The target is a SurA N-terminal domain-containing protein from Actinotalea, possibly just one domain of it: MRVRTAAAVAAATTTAMLVAGCSTTPGAAAVVEGRTITQSTLDAAQQDLAPIFQGVDARTVLVGLIVAPYFLEAAAENGVAVSEEQAVEVVNQGLAESGQELPELSEGALEVLRFSLASQSLQQLEDAPAIISEVEAEIFEADVTINPRYGELDPETGQITAETLPWLHVGE

The starting binder is a nanobody, numbered sequentially along its chain like the target: QVQLVETGGGLVQPGGSLRLSCTASGFIFQLSAMTWYRQAPGKQRELVAVIGLFGSRTNYTDSVRGRFTISRDNTKNMVYLQMNSLKPEDTAVYYCNVDNSDSWGQGTQVTVSS

This is the structural model for those sequences.
């Protein structure tokens, strides 16, 4: 016997009541300093990135979408900005070597690819440690809310996990 | 899928040093936290060290704190464990891992013996 009242409002699962009580922005995967990352954006990005990054999961892509703007800004500030065209070109070269054609990529997938290139370019700079440390500080100071369906943000690692590593709080 | 290759183990005297390396592929390395585990004979695998995705946030189990240092190179998709002041109790097979995945490499044997 199904509970029809909750299902009609919340996509036909009993967990819909939990989602409705958790957010003023329905369908959010995360909110970063007021910027909403929607579940549909995350899903499209994961689908597009799966052929490029074998086995990529939603949590990893979500972290990428959270951190990418910070790395892209740092890359631009340090003279190594990455355009969408550059990211597509690099992926096309890799896929051409395997005989595959790149499908049209969603905005979120392009942002993660741009992040990957920006991160690599920043790390080749002479002052990379200082630059990366500042980017990390900005990310950890940011107001980030993660939809619980993806797990919990681990403040010690910056990763989204199903559970926190238990020993991180022991022996302090 | 996820592939992890550990190297750098060996036989060393107490008080000696070793540097372990882990080469990783099959996932977005720059977006993953990395860990080192070890398993001594007849014991369960235990967590040794963790490093966040940016390389600046680290933590260690108490028995290695101050002696071991975890680090990463995101341009080479590598994670390292520098092991100093080694003790016989550090004898184990050492494994790297990503996000507590079920994917494991062969590990690398570290033996500390006089």
């Amino acid at each position: 016997m199904r509970v029809r009242t909750a299902a009609a409002v919340a996509a036909a699962t009993t967990t819909a009541m939990l989602v409705a009580g958790c957010s003023t922005t329905p369908g959010a995967a995360a909110v970063v300093e007021g910027r909403t990352i929607t579940q549909s954006t995350l899903d499209a990005a994961q689908q597009d990135l799966a052929p490029i990054f074998q086995g990529v999961d939603a949590r990893t892509v979500l972290v990428g979408l959270i951190v990418a703007p910070y790395f892209l800004e740092a890359a631009a500030e340090n003279g190594v900005a990455v355009s969408e065209e550059q990211a597509v070109e690099v992926v096309n070269q890799g896929l051409a070597e395997s005989g595959q054609e790149l499908p049209e990529l969603s905005e979120g997938a392009l942002e993660v690819l741009r992040f990957s290139l920006a991160s690599q370019s920043l790390q080749q700079l002479e002052d990379a440690p200082a630059i990366i440390s500042e980017v990390e500080a900005e990310i950890f100071e940011a107001d980030v809310t993660i939809n619980p369906r993806y797990g919990e943000l681990d403040p010690e690692t910056g990763q989204i996990t199903a559970e926190t590593l238990p020993w991180l709080h022991v022996g302090e | 899928q996820v592939q992890l290759v550990e190297t750098g183990g060996g036989l060393v005297q107490p008080g000696g040093s070793l540097r372990l390396s882990c080469t990783a592929s099959g996932f977005i390395f720059q977006l993953s936290a990395m860990t080192w585990y070890r398993q001594a004979p007849g014991k369960q695998r235990e967590l040794v060290a963790v490093i966040g995705l940016f390389g600046s946030r680290t933590n260690y189990t108490d028995s290695v704190r101050g002696r071991f240092t975890i680090s990463r190179d995101n341009t080479k998709n590598m994670v390292y464990l520098q092991m100093n002041s080694l003790k016989p109790e550090d004898t184990a097979v050492y494994y790297c891992n990503v996000d507590n995945s079920d994917s494991w490499g062969q590990g690398t044997q570290v033996t500390v013996s006089s």

On the target, the site spans helical residues such as T60, F71, F115 and E136, a loop from F53 to V56, and a loop-and-strand stretch from P155 to L168. All structures and outcomes here are computed predictions, judged at the interface rather than measured. Each candidate changes the template, the best binder so far, and is compared with it.

## Candidate 1: L31G/G52A

The binder's L31, in CDR1, lies against target T60, V63, G64 and F115, while G52 in CDR2 grazes target T157. What happens if one shrinks and the other grows?

Prediction: The pair is expected to hurt. A52 meets target T157, but G31 only brushes V63 and F115, and the binder shifts. Lost leucine packing is a plausible cause, though neither change is tested alone.

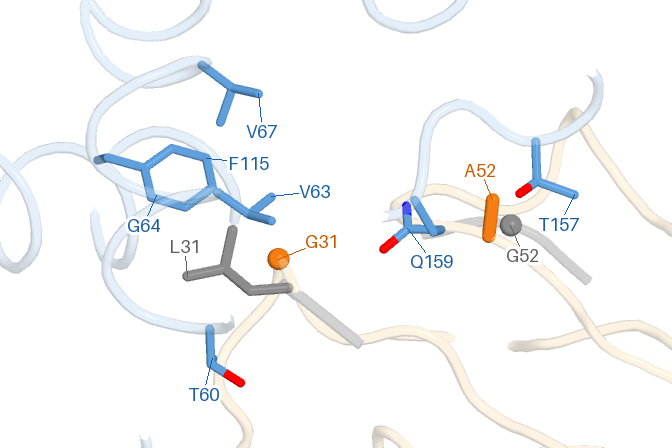
L31G/G52A near target T60, V63, F115 and T157, with old side chains gray, new ones orange and target residues blue. These views use one predicted model apiece and draw its polar contacts as dashes; the text counts only contacts that most of the models share.

## Candidate 2: I28W

In CDR1, I28 rests against target F53, V56 and T60. How does a much larger aromatic side chain fare?

Prediction: This is a gain, and I28W enters the template. Tryptophan keeps those partners, reaches target L49 and V112, and makes a backbone-to-backbone hydrogen bond with Q54. Binder G26 and Q30 also gain hydrogen bonds. The broad ring probably fills this greasy patch more fully.

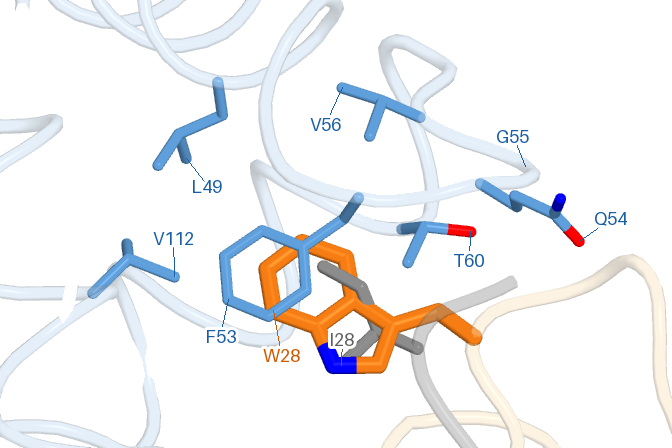
I28W among target L49, F53, V56, T60 and V112.

## Candidate 3: F27Y/F54L

CDR1's F27 skims target Q54 and G55, while CDR2's F54 nestles against target V67, F71, F115 and E136. What do tyrosine and leucine do here?

Prediction: The candidate scores far below the template. Y27 reaches target F53, but L54 loses V67 and F115, and the binder moves. The missing ring may matter, although the two effects cannot be separated.

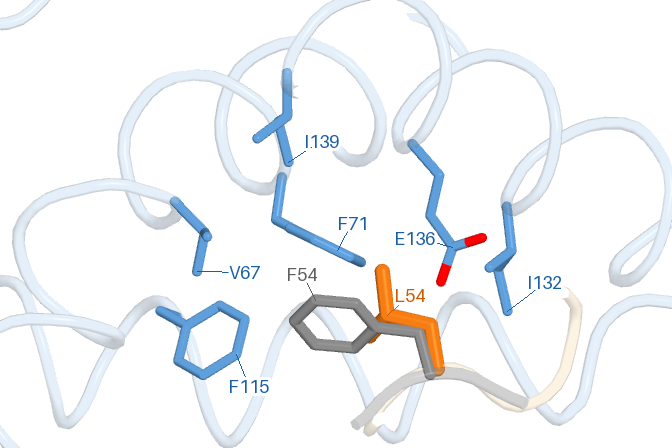
F54L beside target V67, F71, F115 and E136.

## Candidate 4: D99I

D99 in CDR3 now makes only glancing contact with target Q159, T161 and L165. What if its charge gives way to a hydrophobic branch?

Prediction: D99I is beneficial and is carried forward. Isoleucine settles against target T157 and L165. A nonpolar group likely suits the neighboring leucine better than a carboxylate, which is costly to shield from water.

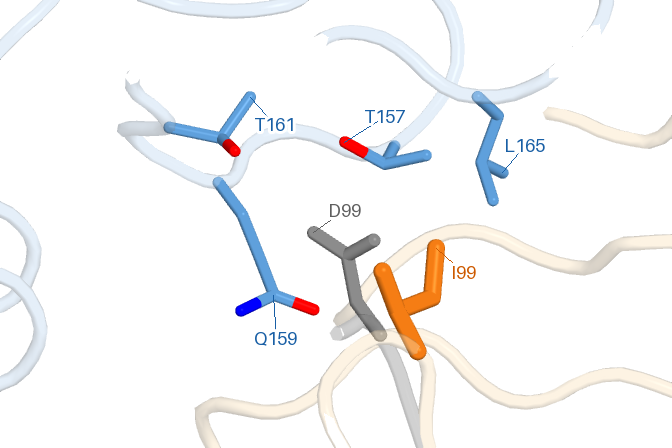
D99I near target T157, Q159, T161 and L165.

## Candidate 5: F27T/I99V

Binder F27 still skims target Q54 and G55, and I99 contacts target T157 and L165. How do smaller residues at both positions compare?

Prediction: The pair is superior by the score, and both changes join the template. T27 just brushes target Q54, V99 contacts Q159 and L165, and binder V50 picks up target L168. The ring at 27 seems dispensable, but neither change can claim the credit alone.

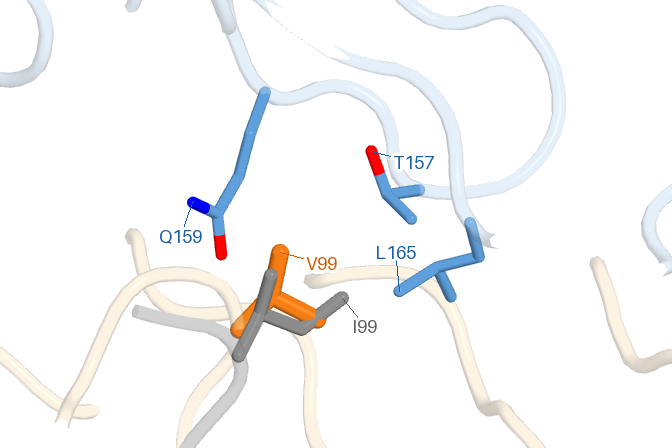
I99V beside target T157, Q159 and L165.

## Candidate 6: L53M/R57K

In CDR2, L53 lies along target G158 and Q159 and bonds backbone to backbone with T157. Binder R57 contacts target E136 and F140 and hydrogen-bonds to the backbone of P155. Are similar side chains interchangeable here?

Prediction: The result is a loss. M53 touches target V63 instead, K57 retains only F140, and both hydrogen bonds vanish. Together the changes appear to loosen the hold on the target's P155–T157 loop.

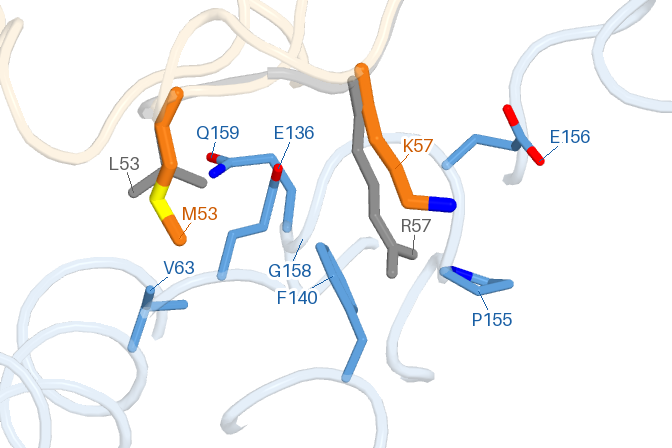
L53M/R57K with target V63, E136, F140, P155 and G158.

## Candidate 7: F54I

Binder F54 touches target V67, F71, F115 and E136. Can isoleucine do the same job?

Prediction: F54I is strongly deleterious. Isoleucine keeps only target F71 and adds I132. Like leucine earlier, it misses V67 and F115, suggesting that this hollow needs the reach of a flat ring as well as hydrophobicity.

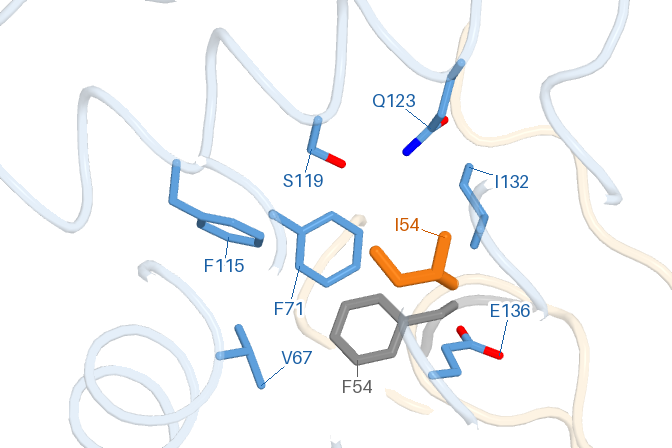
F54I among target V67, F71, F115, I132 and E136.

## Candidate 8: N100T

CDR3's N100 leans on target T161. What comes of threonine, also small and polar?

Prediction: It is expected to hurt badly. T100 merely grazes target Q159, I160 and T161, and the distant bond between binder W28 and target Q54 disappears. The local contacts do not explain so large a drop.

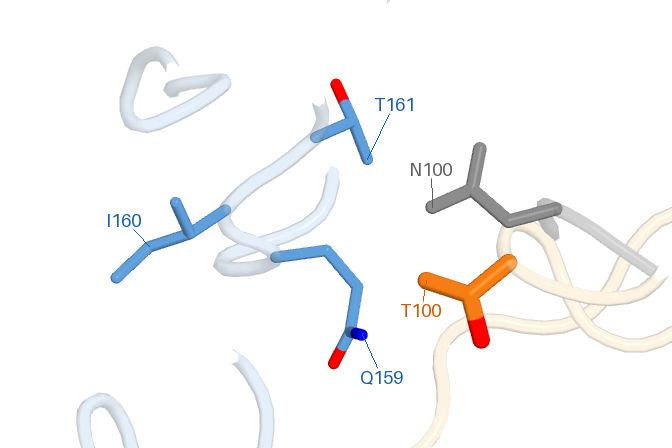
N100T near target Q159, I160 and T161.

## Candidate 9: Q30K/A33R

In CDR1, Q30 hydrogen-bonds to the side chain and backbone of target S116. Binder A33 sits against target T157 and Q159, with a backbone hydrogen bond to the latter. What do two long, positive side chains bring?

Prediction: They bring a large loss, and the binder cannot be placed reliably. Arginine might crowd the space alanine occupied, or lysine might fail to replace glutamine's bonds, but both are guesses.

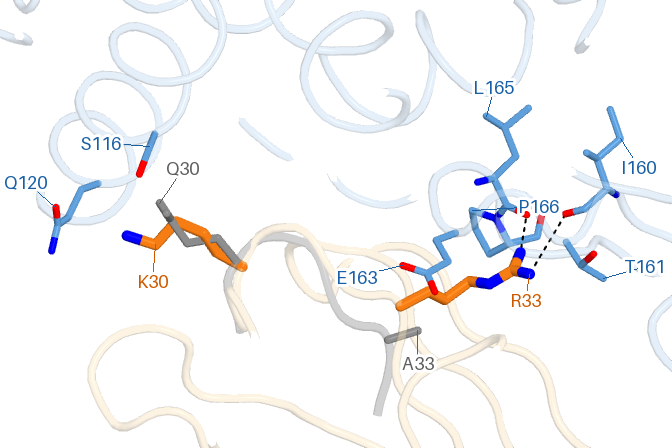
Q30K/A33R with target S116, Q120, I160, T161 and L165.

## Candidate 10: G26H

G26 in CDR1 hydrogen-bonds through its backbone to target Q54. What does adding a side chain do?

Prediction: G26H scores below the template. Histidine finds no lasting partner, and binder W28 loses target V112 and its bond to Q54, although binder T27 gains a bond to target I52. Glycine may permit a backbone shape that seats this loop well.

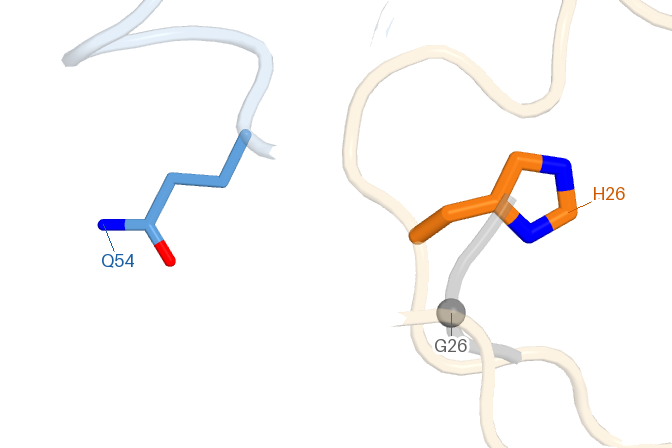
G26H beside target Q54.

## Candidate 11: Q30S

Binder Q30 holds target S116 through hydrogen bonds. Can a shorter polar residue stand in?

Prediction: Serine is inferior by the score and keeps no consistent contact with the target. Its hydroxyl can form hydrogen bonds but probably falls short of where glutamine's amide reaches.

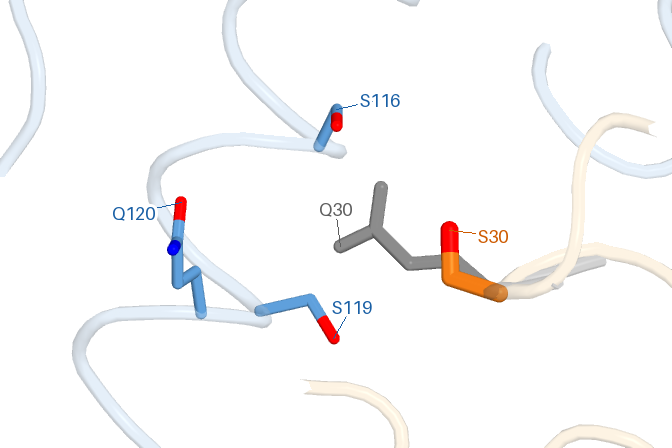
Q30S near target S116, S119 and Q120.

## Candidate 12: W28Y

Binder W28 covers target F53, V56, T60 and V112 and bonds to the backbone of Q54. How does another aromatic compare?

Prediction: W28Y is deleterious. Tyrosine gains hydrogen bonds to target S116 and the V112 backbone but gives up T60, and binder positions 26 and 28 both lose their bonds to target Q54. The new bonds apparently do not make up for tryptophan's fit.

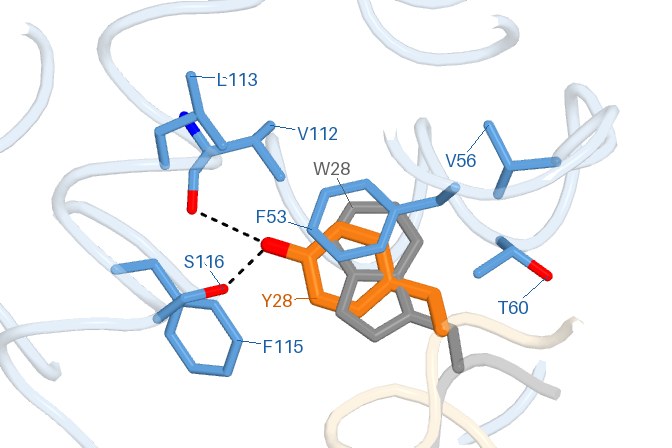
W28Y among target F53, V56, T60, V112 and S116.

## Candidate 13: L31F

Binder L31 rests on target T60, G64 and F115. What happens with a ring in its place?

Prediction: The change is expected to hurt. Phenylalanine keeps the same partners, while binder V50 and N59 lose target L168. The extra bulk may nudge the binder, but the local contacts give no clear reason.

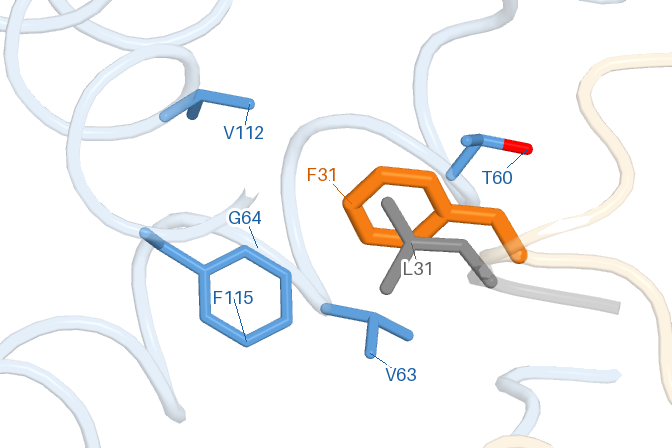
L31F beside target T60, G64 and F115.

## Candidate 14: R57A

Binder R57 spans target E136, F140 and the P155 backbone. What follows from trimming it to alanine?

Prediction: R57A scores far below the template. Alanine only brushes target E136 and E156, and binder W28 loses contacts too. Arginine probably supplies length, a hydrogen-bonding tip and positive charge near glutamates all at once.

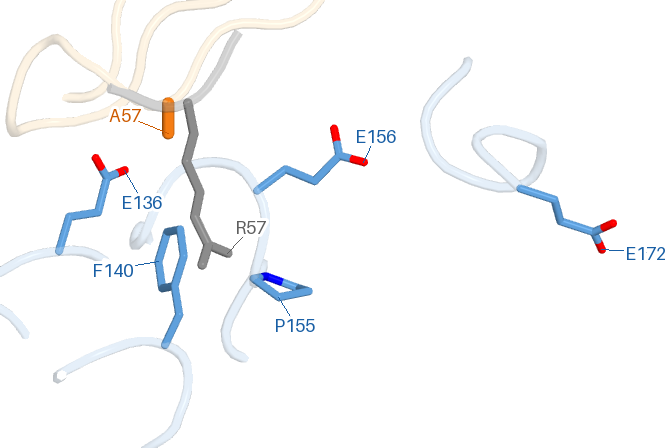
R57A with target E136, F140, P155 and E156.

## Candidate 15: A33L/R57L

Binder A33 adjoins target T157 and Q159, while R57 links target E136, F140 and P155. How does leucine fare at both?

Prediction: This is a large loss, with no trustworthy binding arrangement. Leucine lacks arginine's polar tip and may be too bulky at 33, but the blame cannot be divided.

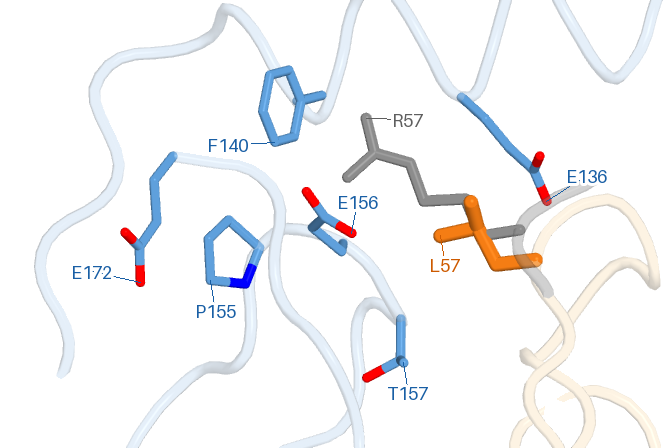
R57L near target E136, F140, P155 and E156.

## What the target wants

The best design is candidate 5, which carries F27T/I28W/D99V relative to the start and scores far above it, with a confidently predicted interface: QVQLVETGGGLVQPGGSLRLSCTASGTWFQLSAMTWYRQAPGKQRELVAVIGLFGSRTNYTDSVRGRFTISRDNTKNMVYLQMNSLKPEDTAVYYCNVVNSDSWGQGTQVTVSS

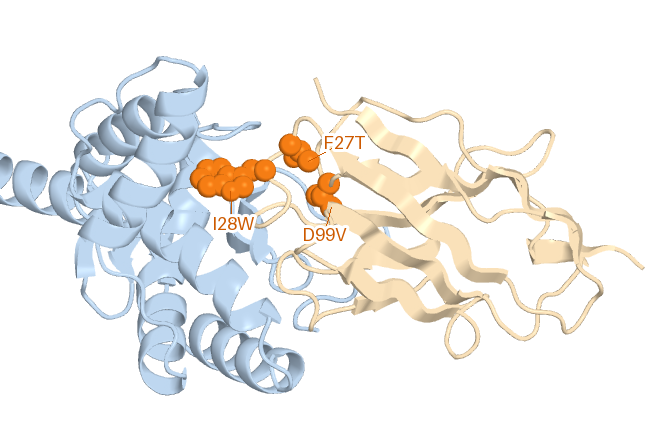
The final complex, with the target pale blue, the binder pale orange and side chains that differ from the start as orange spheres.

The predictions favor two aromatic anchors on the binder: W28 against target F53, V56, T60 and V112, and F54 against target V67, F71 and F115. Binder position 31 does best as leucine, and 99 as a modest hydrophobic residue beside target L165. Binder L47, V50 and N59, never varied, cover target W167.

Among polar contacts, they favor binder Q30 reaching target S116, and R57 beside target E136 and bonded to P155. Binder G26 and N100 are worth keeping, as, on evidence only from paired changes, are A33 and L53. Position 27 can be small.

The changes to avoid are aliphatic replacements at 54, shorter side chains at 30 or 57, a ring at 31 and, less certainly, bulk at 33. Even conservative swaps such as W28Y and N100T are predicted to cost this interface.